User: My target is ribosomal RNA large subunit methyltransferase H, a bacterial enzyme. Where does my 65-residue minibinder sit on it?

Target: MRLAIIAVGHKMPGWIQEGFNEYTRRMPPELRVELTELKPDDRGSGKTVEKAKALEGERILAAVPDGATLIALDERGRSVTTQGLSVMLSEWMRDGTAPAFVIGGADGLSEAVKERANKLISLSVMTLPHALARVLLAEQLYRAWSILAKHPYHRE

Starting binder: HEGLDEFILRVARDPGNAILQRVLVNAVKDSGEYGLTLEQVATVLRERLGDDAEPYIERIEREVQ

Structure prediction before any mutation:
């Protein structure tokens, strides 16, 4: 099963890429993570924030793999702990359902993305600066897997 | 700011987690880009750990330098 992460944000510093990759490389082969980075829409062209978000949303939805369960990450979503994420991960593996996590830019996700989402959830790490959110999502996915596998990482 | 607090505390609770420690240190070094300052880190640690915060603050200060 592949875990898709679709994140608005492009040309990240090398230490962000390294942090992300160090967690995703530790994921087991049956839970391989694939990152798709999308360029933020240009705010400086006279567009409203809502129009720019809508254009970003169209690109997000186009990047979602066919048949994936769309998981929108948003502060107003249902609060999910790392233990809760481990249960969801277990269910996805059992059912053969591939998740696609979507992370908006600085202004958040469009209504169209949130309406299309199969789940709207909030992880505590989502209140961090958006450039860091993907690294900490990767950490949370690895920690959630380590709970299922009883790997020592989850105790740390 | 709950996510920020949780991240900082997780790094403090596990000083052997080299990955998370590197992420925190670099975010503080680039504070103009990411809005995470040493003052914010120290404030969170002192509020949550009291007197036990100071060794963690000193360690992070050294790493940022």
């Amino acid at each position: 099963m592949r875990l898709a992460i679709i994140a608005v944000g492009h040309k990240m510093p090398g230490w962000i890429q390294e942090g992300f990759n160090e967690y995703t490389r530790r994921m087991p082969p049956e839970l391989r993570v694939e990152l798709t980075e999308l360029k933020p829409d240009d705010r400086g062209s006279g567009k409203t924030v809502e129009k720019a978000k809508a254009l970003e949303g169209e690109r997000i939805l186009a990047a979602v793999p066919d048949g994936a369960t769309l998981i929108a990450l948003d502060e107003r979503g249902r609060s999910v702990t790392t233990q809760g994420l481990s249960v969801m991960l277990s269910e996805w593996m059992r059912d053969g359902t591939a998740p696609a996590f979507v992370i908006g830019g600085a202004d958040g996700l469009s209504e169209a993305v949130k309406e299309r989402a199969n789940k709207l959830i909030s992880l505590s790490v989502m209140t961090l600066p958006h450039a860091l959110a993907r690294v900490l999502l990767a950490e949370q996915l690895y920690r959630a897997w380590s709970i299922l596998a009883k790997h020592p990482y989850h105790r740390e | 700011h709950e996510g920020l607090d949780e991240f900082i505390l997780r790094v403090a609770r596990d000083p052997g987690n080299a990955i998370l420690q590197r992420v925190l240190v670099n975010a503080v070094k680039d504070s103009g880009e990411y809005g995470l300052t040493l003052e914010q880190v120290a404030t969170v640690l002192r509020e949550r750990l009291g007197d036990d915060a100071e060794p963690y603050i000193e360690r992070i200060e050294r790493e940022v330098q």

Model: It covers a largely helical site, where the target's hydrophobic Trp15, Tyr23, Leu128, Val135 and Leu136 lie alongside charged Glu22, Glu139 and Arg143. All structures and effects on binding here are computed, not measured. Each step mutates the baseline, meaning the best binder so far.

User: Is Phe7→Arg + Thr43→Val + Val44→Ile worth synthesizing for tighter binding?

Model: Phe7, in binder helix 1, rests against target Leu128 and Leu136, while Thr43 and Val44, in helix 3, have no steady contact. The variant is likely worth making: predicted binding improves greatly, and it becomes the baseline.

The binder shifts, leaving Arg7 without a steady partner. Val43 and Ile44 meet target Met126, and Ile44 also reaches Leu136. Hydrogen bonds form from the backbone of binder Gly16 and Leu20 to target Tyr23, and from binder Asn17 to target Arg143. A more hydrophobic helix 3 plausibly suits this nonpolar patch, though no mutation can be credited alone.

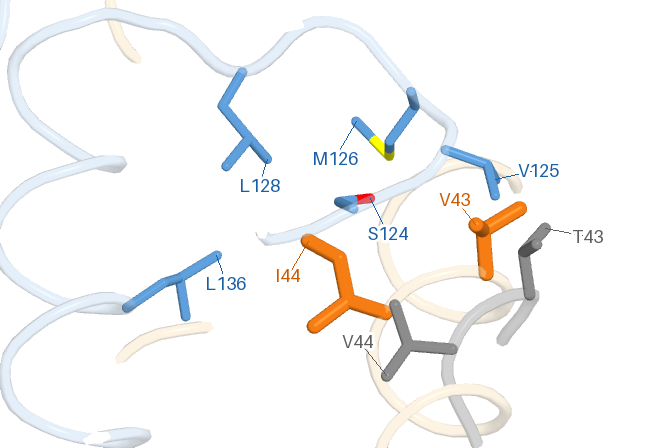
Val44→Ile and Thr43→Val, with the old binder laid onto the new pose, old side chains gray, new ones orange, and target Met126, Leu128 and Leu136 blue. Here and below, any dashes link polar atoms that lie close in one sampled model; only those that persist from model to model count as bonds in the text.

User: Is Arg13→Trp + Asp30→Glu + Ile44→Thr a downgrade?

Model: In the binder's loops, Arg13 grazes target Arg155, and Asp30 lies against target Trp15 and hydrogen-bonds to it. Ile44 touches target Met126 and Leu136. This is a large predicted downgrade. No reliable binding arrangement emerges, perhaps partly because the smaller, polar threonine suits the hydrophobic patch poorly.

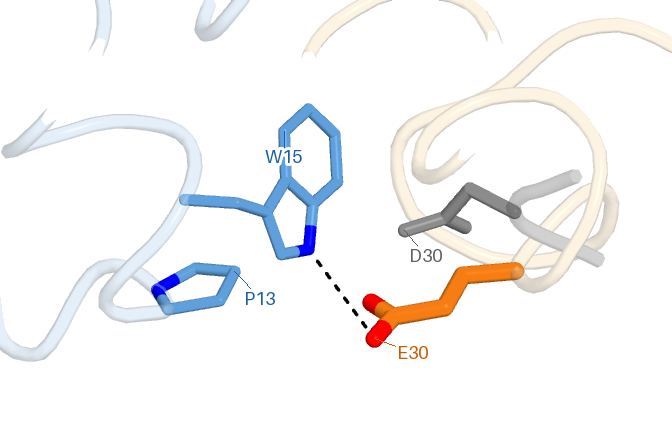
Asp30→Glu beside target Pro13 and Trp15.

User: How does Arg13→His + Pro15→Glu + Asn17→Asp affect affinity?

Model: Arg13 brushes target Arg155. In binder helix 2, Pro15 leans on target Arg26 and Asn17 hydrogen-bonds to target Arg143. Predicted affinity shows no discernible change, so the baseline stays.

His13 has no steady contact. Glu15 forms a salt bridge with target Arg26 and a hydrogen bond to Tyr142, while Asp17 pairs with target Arg143. The cost of stripping water from these charges may offset their attraction.

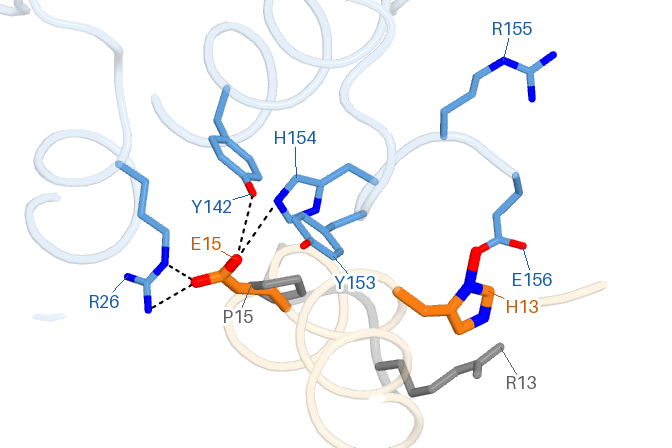
Pro15→Glu and Arg13→His with target Arg26, Tyr142 and Arg155.

User: Would Glu47→Gly + Arg48→Gly + Leu49→Met be worth making?

Model: All sit in helix 3. Glu47 hydrogen-bonds to target Ser124 and the Val125 backbone. Arg48 bonds to the target's Leu123 backbone, touches Gln140 and forms a salt bridge with Glu139. Leu49 has no steady partner. The variant probably binds far worse, so no. It cannot be placed confidently; two glycines remove those side-chain interactions and may also loosen the helix.

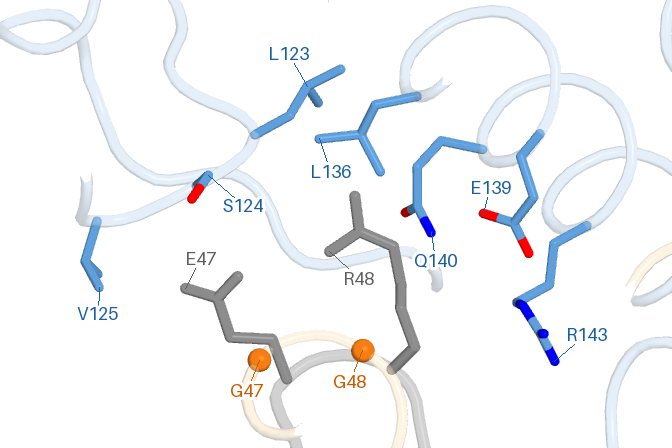
Arg48→Gly and Glu47→Gly near target Leu123, Ser124, Val125 and Glu139.

User: Should Arg13→Leu + Arg22→Lys + Asn26→Phe count as a downgrade?

Model: Arg13 skims target Arg155; on helix 2, Arg22 forms a salt bridge with target Glu22 and Asn26 touches target Trp15. The prediction is a severe downgrade, with no dependable pose. Lysine keeps the charge, so crowding by phenylalanine is one suspect, though its effect is not isolated.

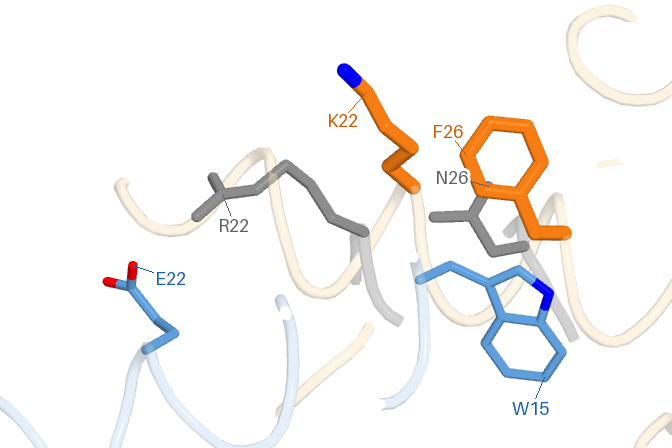
Asn26→Phe and Arg22→Lys with target Trp15 and Glu22.

User: Evaluate Asn17→Tyr + Asp30→Glu + Glu33→Asp.

Model: Asn17 and Asp30 hydrogen-bond to target Arg143 and Trp15 respectively, and loop residue Glu33 grazes target Pro129 and His130. Predicted affinity decreases.

Both hydrogen bonds vanish: Tyr17 only brushes target Arg143, and Glu30 simply rests on Trp15. Asp33 still grazes target Pro129, and binder Leu20 gains contact with target Glu139. The longer side chains at 17 and 30 may misplace their bonding groups.

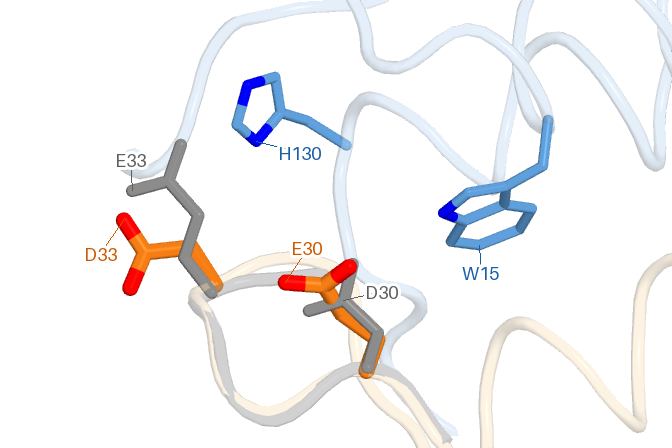
Asp30→Glu and Glu33→Asp near target Trp15 and His130.

User: Does Asn17→Asp + Leu38→Val + Arg59→Phe merit synthesis?

Model: Asn17 hydrogen-bonds to target Arg143, while Leu38 in helix 3 and Arg59 in helix 4 make no lasting target contact. It likely does: predicted binding improves, and all three mutations enter the baseline.

Asp17 turns the hydrogen bond into a salt bridge, adding charge at nearly the same size. Val38 and Phe59 stay off the interface. The bridge plausibly helps, but it brings no net gain with different companions in step 3, so the other two mutations may matter.

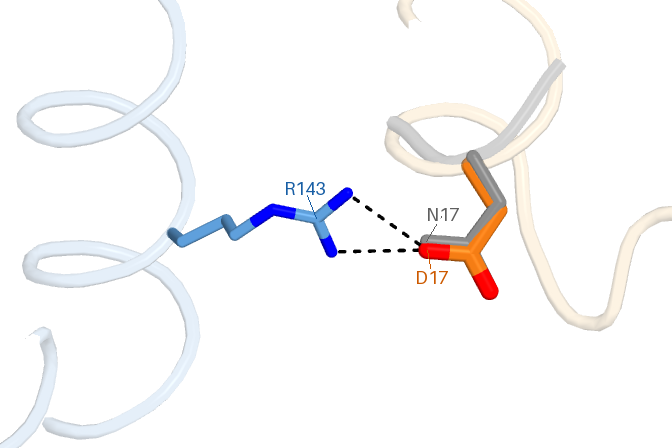
Asn17→Asp beside target Arg143.

User: Would Ala27→Arg + Tyr34→Glu + Arg48→Pro be a downgrade?

Model: Ala27, in helix 2, touches target Trp15. Loop residue Tyr34 nestles among target Met12, Pro13, Ile16, His130 and Ala131, and Arg48 pairs with target Glu139. A large downgrade is expected, and no convincing complex appears. Arginine may crowd the tryptophan, glutamate gives up a broad aromatic surface, and proline can break a helix.

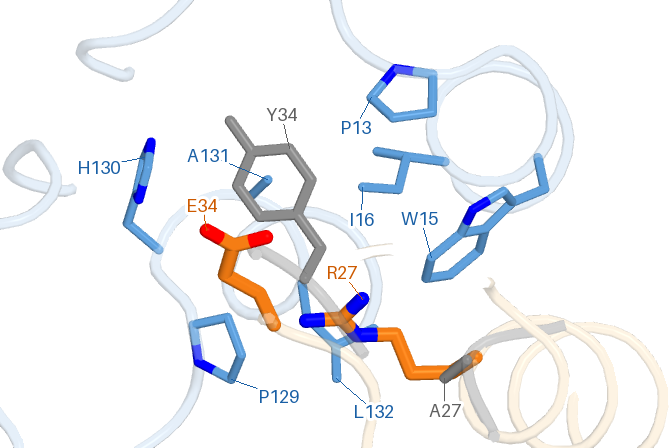
Tyr34→Glu and Ala27→Arg, laid onto the baseline pose, with target Pro13, Trp15, Ile16 and His130.

User: What does Ile19→Leu + Leu36→Gly + Gln40→Ile do to affinity?

Model: Ile19, in helix 2, lies against target Glu22, Tyr23 and Arg26. Loop residue Leu36 covers target Pro129 and Leu132, and Gln40, in helix 3, meets target Met126. Computed affinity falls sharply. The binder's placement becomes uncertain, possibly because glycine removes a hydrophobic contact and leucine branches differently from isoleucine.

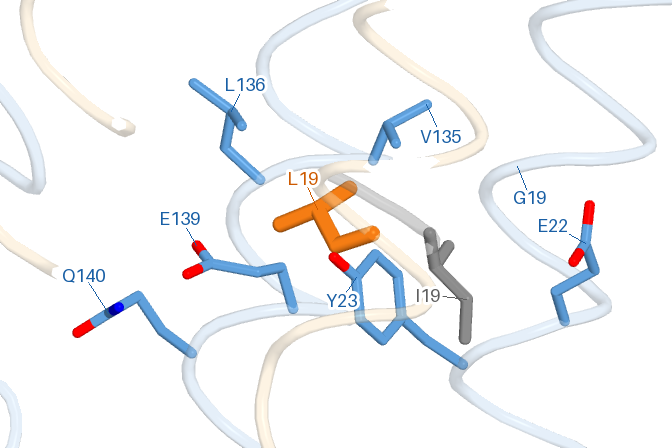
Ile19→Leu, laid onto the baseline pose, near target Gly19, Glu22 and Tyr23.

User: Is Leu20→Ile + Leu36→Phe + Glu47→Tyr worth synthesizing?

Model: Leu20, in helix 2, bonds through its backbone to target Tyr23. Leu36 touches target Pro129 and Leu132, and Glu47 hydrogen-bonds to target Ser124 and Val125. No, this variant probably binds much worse.

Ile20 and Phe36 keep those contacts, and Ile20 adds target Leu136. Tyr47 still touches target Ser124 and Val125 but trades both hydrogen bonds for one to Ser79. Elsewhere, binder Pro15 leaves target Arg26, and Asp30 loses its hydrogen bond to target Trp15. The added bulk may disturb the fit across the interface.

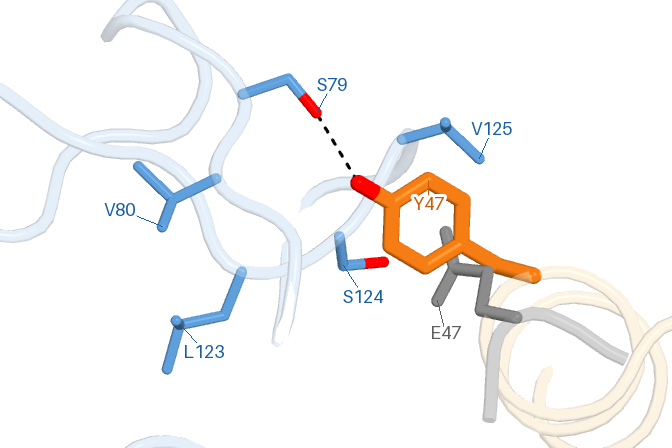
Glu47→Tyr with target Ser79, Ser124 and Val125.

User: Should I consider Pro15→Ala + Ile19→Leu + Glu33→Arg a downgrade?

Model: Pro15 and Ile19 share target Arg26, Ile19 also meets target Glu22 and Tyr23, and Glu33 skims target Pro129 and His130. Yes, a major downgrade is predicted, without a trustworthy pose. Both variants carrying Leu19 fare badly, which suggests that shape matters there, though each has other mutations.

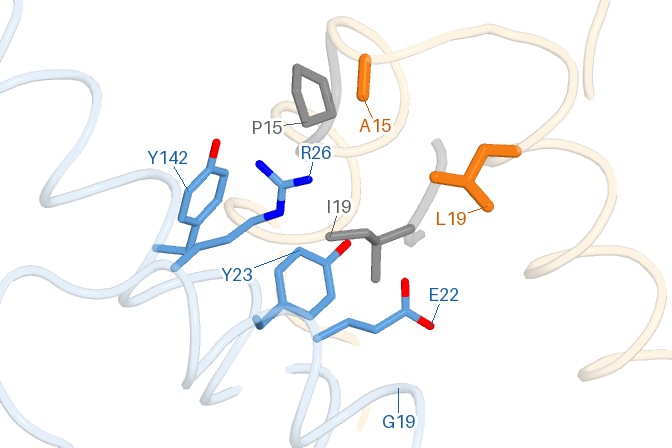
Ile19→Leu and Pro15→Ala, laid onto the baseline pose, with target Glu22, Tyr23 and Arg26.

User: Assess the effect of Arg7→Phe + Asp17→Asn + Val43→Thr.

Model: These restore three starting residues. Arg7 has no steady partner, Asp17 pairs with target Arg143, and Val43 touches target Met126. Modelled affinity drops greatly.

The binder shifts. Phe7 merely grazes target Leu136, Asn17 brushes target Glu22 and Arg26, and Thr43 loses contact. Both backbone hydrogen bonds to target Tyr23 disappear. Ile44 is still present, so it apparently cannot hold the baseline pose alone.

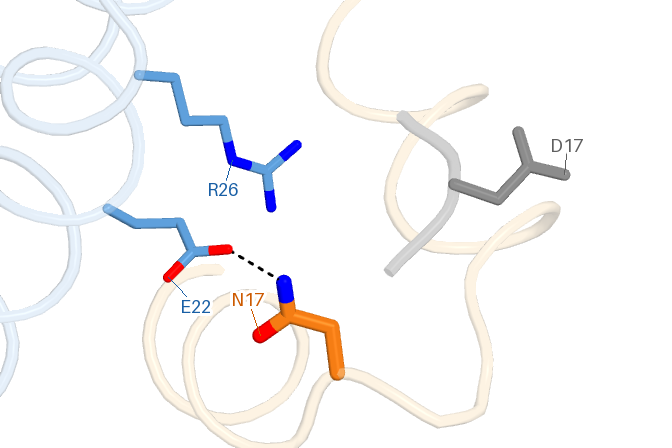
Asp17→Asn, with the old binder laid onto the new pose, near target Glu22 and Arg26.

User: For tighter binding, should I make Gln40→Asn + Glu47→Asp + Arg48→Glu?

Model: Gln40 meets target Met126, Glu47 bonds to target Ser124 and Val125, and Arg48 pairs with target Glu139 while lying near positive Arg143. No, expect far weaker binding. No pose is well supported. The shorter residues at 40 and 47 may fall short of their partners, and Glu48 could repel target Glu139.

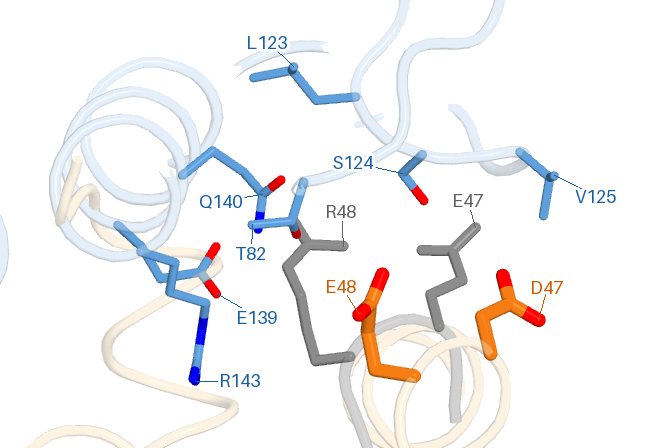
Arg48→Glu and Glu47→Asp, laid onto the baseline pose, near target Ser124, Val125, Glu139 and Arg143.

User: Is Asp14→Ile + Asn26→Ser + Ile44→Pro a downgrade from the baseline?

Model: Loop residue Asp14 grazes target Arg143, Asn26 touches target Trp15, and Ile44 spans target Met126 and Leu136. Yes, the predicted loss is large.

Ile14 reaches target Tyr153 and Ser26 retains Trp15, but Pro44 keeps only Leu136. Binder Pro15, Tyr34 and Arg48 lose their packing against target Arg26, His130 and Glu139 respectively. Proline lacks a backbone amide hydrogen and may distort helix 3.

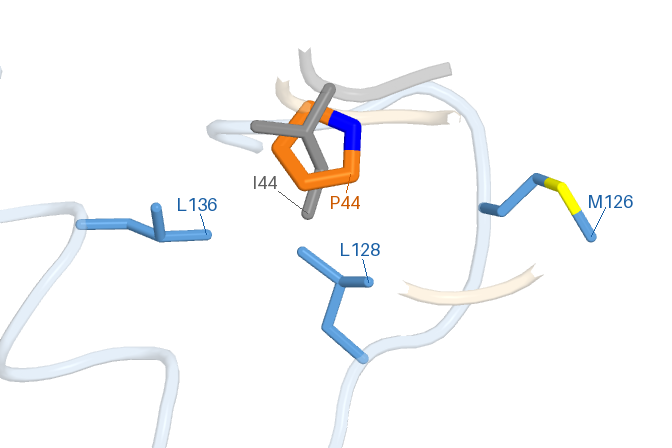
Ile44→Pro with target Met126, Leu128 and Leu136.

User: How does affinity respond to Asp14→Tyr + Asn26→Met + Gly35→Tyr?

Model: Asp14 and Gly35, both in loops, lightly touch target Arg143 and Pro129 respectively, while Asn26 rests on target Trp15. Predicted affinity decreases steeply. There is no reliable complex to explain why, but tyrosine might not tolerate a loop conformation that glycine allows.

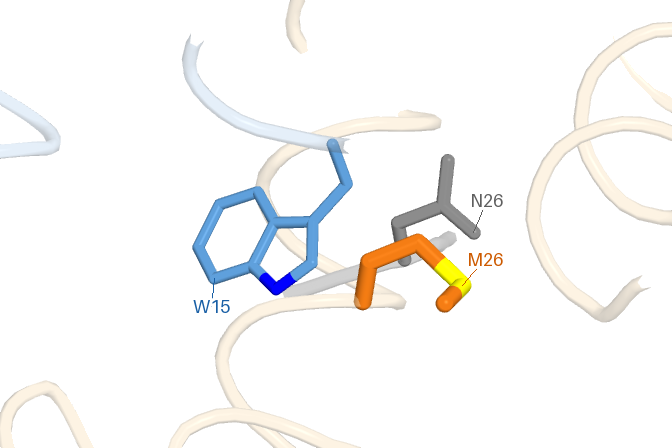
Asn26→Met beside target Trp15.

User: Is Arg22→Gln + Tyr34→Ile + Glu47→Arg a candidate for synthesis?

Model: Arg22 now only brushes target Glu22. Tyr34 sits in the patch around target Pro13 and Ala131, and Glu47 bonds to target Ser124 and Val125. No, it probably binds far more weakly, and its position is unresolved. Isoleucine may not cover what the ring does, and arginine cannot replace glutamate as a hydrogen-bond acceptor.

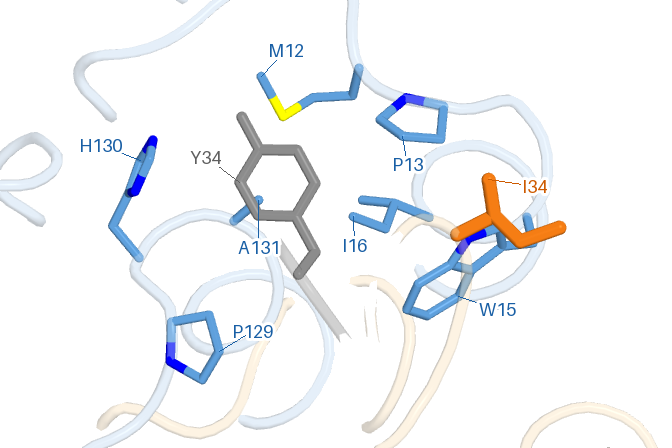
Tyr34→Ile, laid onto the baseline pose, among target Met12, Pro13, Ile16, His130 and Ala131.

User: Does Asp17→Gln + Leu20→Tyr + Arg22→Asn amount to a downgrade?

Model: Asp17 pairs with target Arg143, Leu20's backbone bonds to target Tyr23, and Arg22 grazes target Glu22. Yes, a large one is predicted, with no credible docking arrangement. Glutamine lacks the charge for a salt bridge, and tyrosine may be too bulky at position 20.

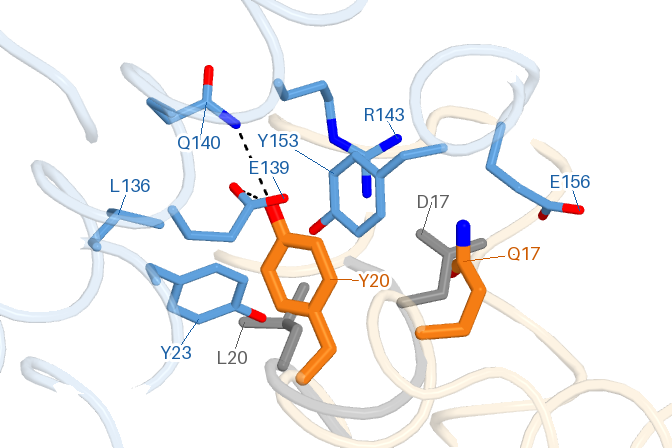
Leu20→Tyr and Asp17→Gln near target Tyr23, Leu136, Glu139 and Arg143.

User: Which design comes out best, and what does this target want?

Model: The step 7 design, predicted to bind far better than the start. It carries Phe7→Arg + Asn17→Asp + Leu38→Val + Thr43→Val + Val44→Ile + Arg59→Phe.

Final binder: HEGLDERILRVARDPGDAILQRVLVNAVKDSGEYGLTVEQVAVILRERLGDDAEPYIEFIEREVQ

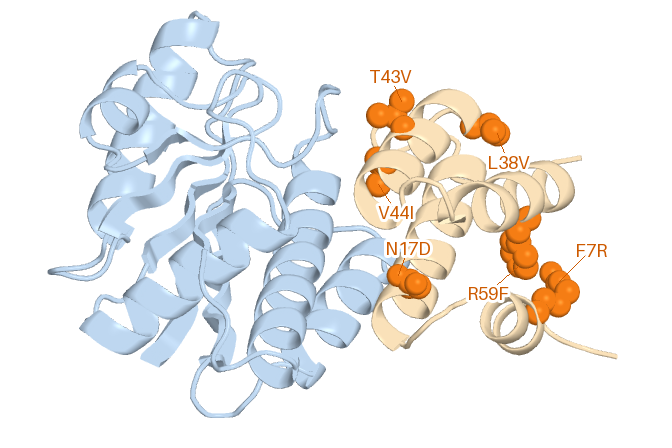
The whole final complex, with the target pale blue, the binder pale orange and side chains that differ from the start as orange spheres.

Because the mutations come in groups, preferences at single positions are inferences. On binder helix 3, the predictions favor hydrophobic Val43 and Ile44 against target Met126, with Ile44 also reaching Leu136. They favor a long hydrogen-bond acceptor, Glu47, for target Ser124 and Val125, and positive Arg48 for target Glu139.

On helix 2, they favor a short acid, Asp17, facing target Arg143, branched Ile19 against target Glu22, Tyr23 and Arg26, and a backbone close enough to hydrogen-bond to that tyrosine. Compact binder residues Val23, Asn26, Ala27 and Asp30 surround target Trp15. In the following loop, aromatic Tyr34 and aliphatic Leu36 cover the surface around target Pro13 and Pro129.

The predictions argue against glycine or proline at helix 3 contacts, charge reversal at binder positions 47 and 48, and extra bulk around target Trp15. Even conservative swaps at binder positions 19, 30 and 47 deserve caution, since reach and shape seem to matter as well as chemical class.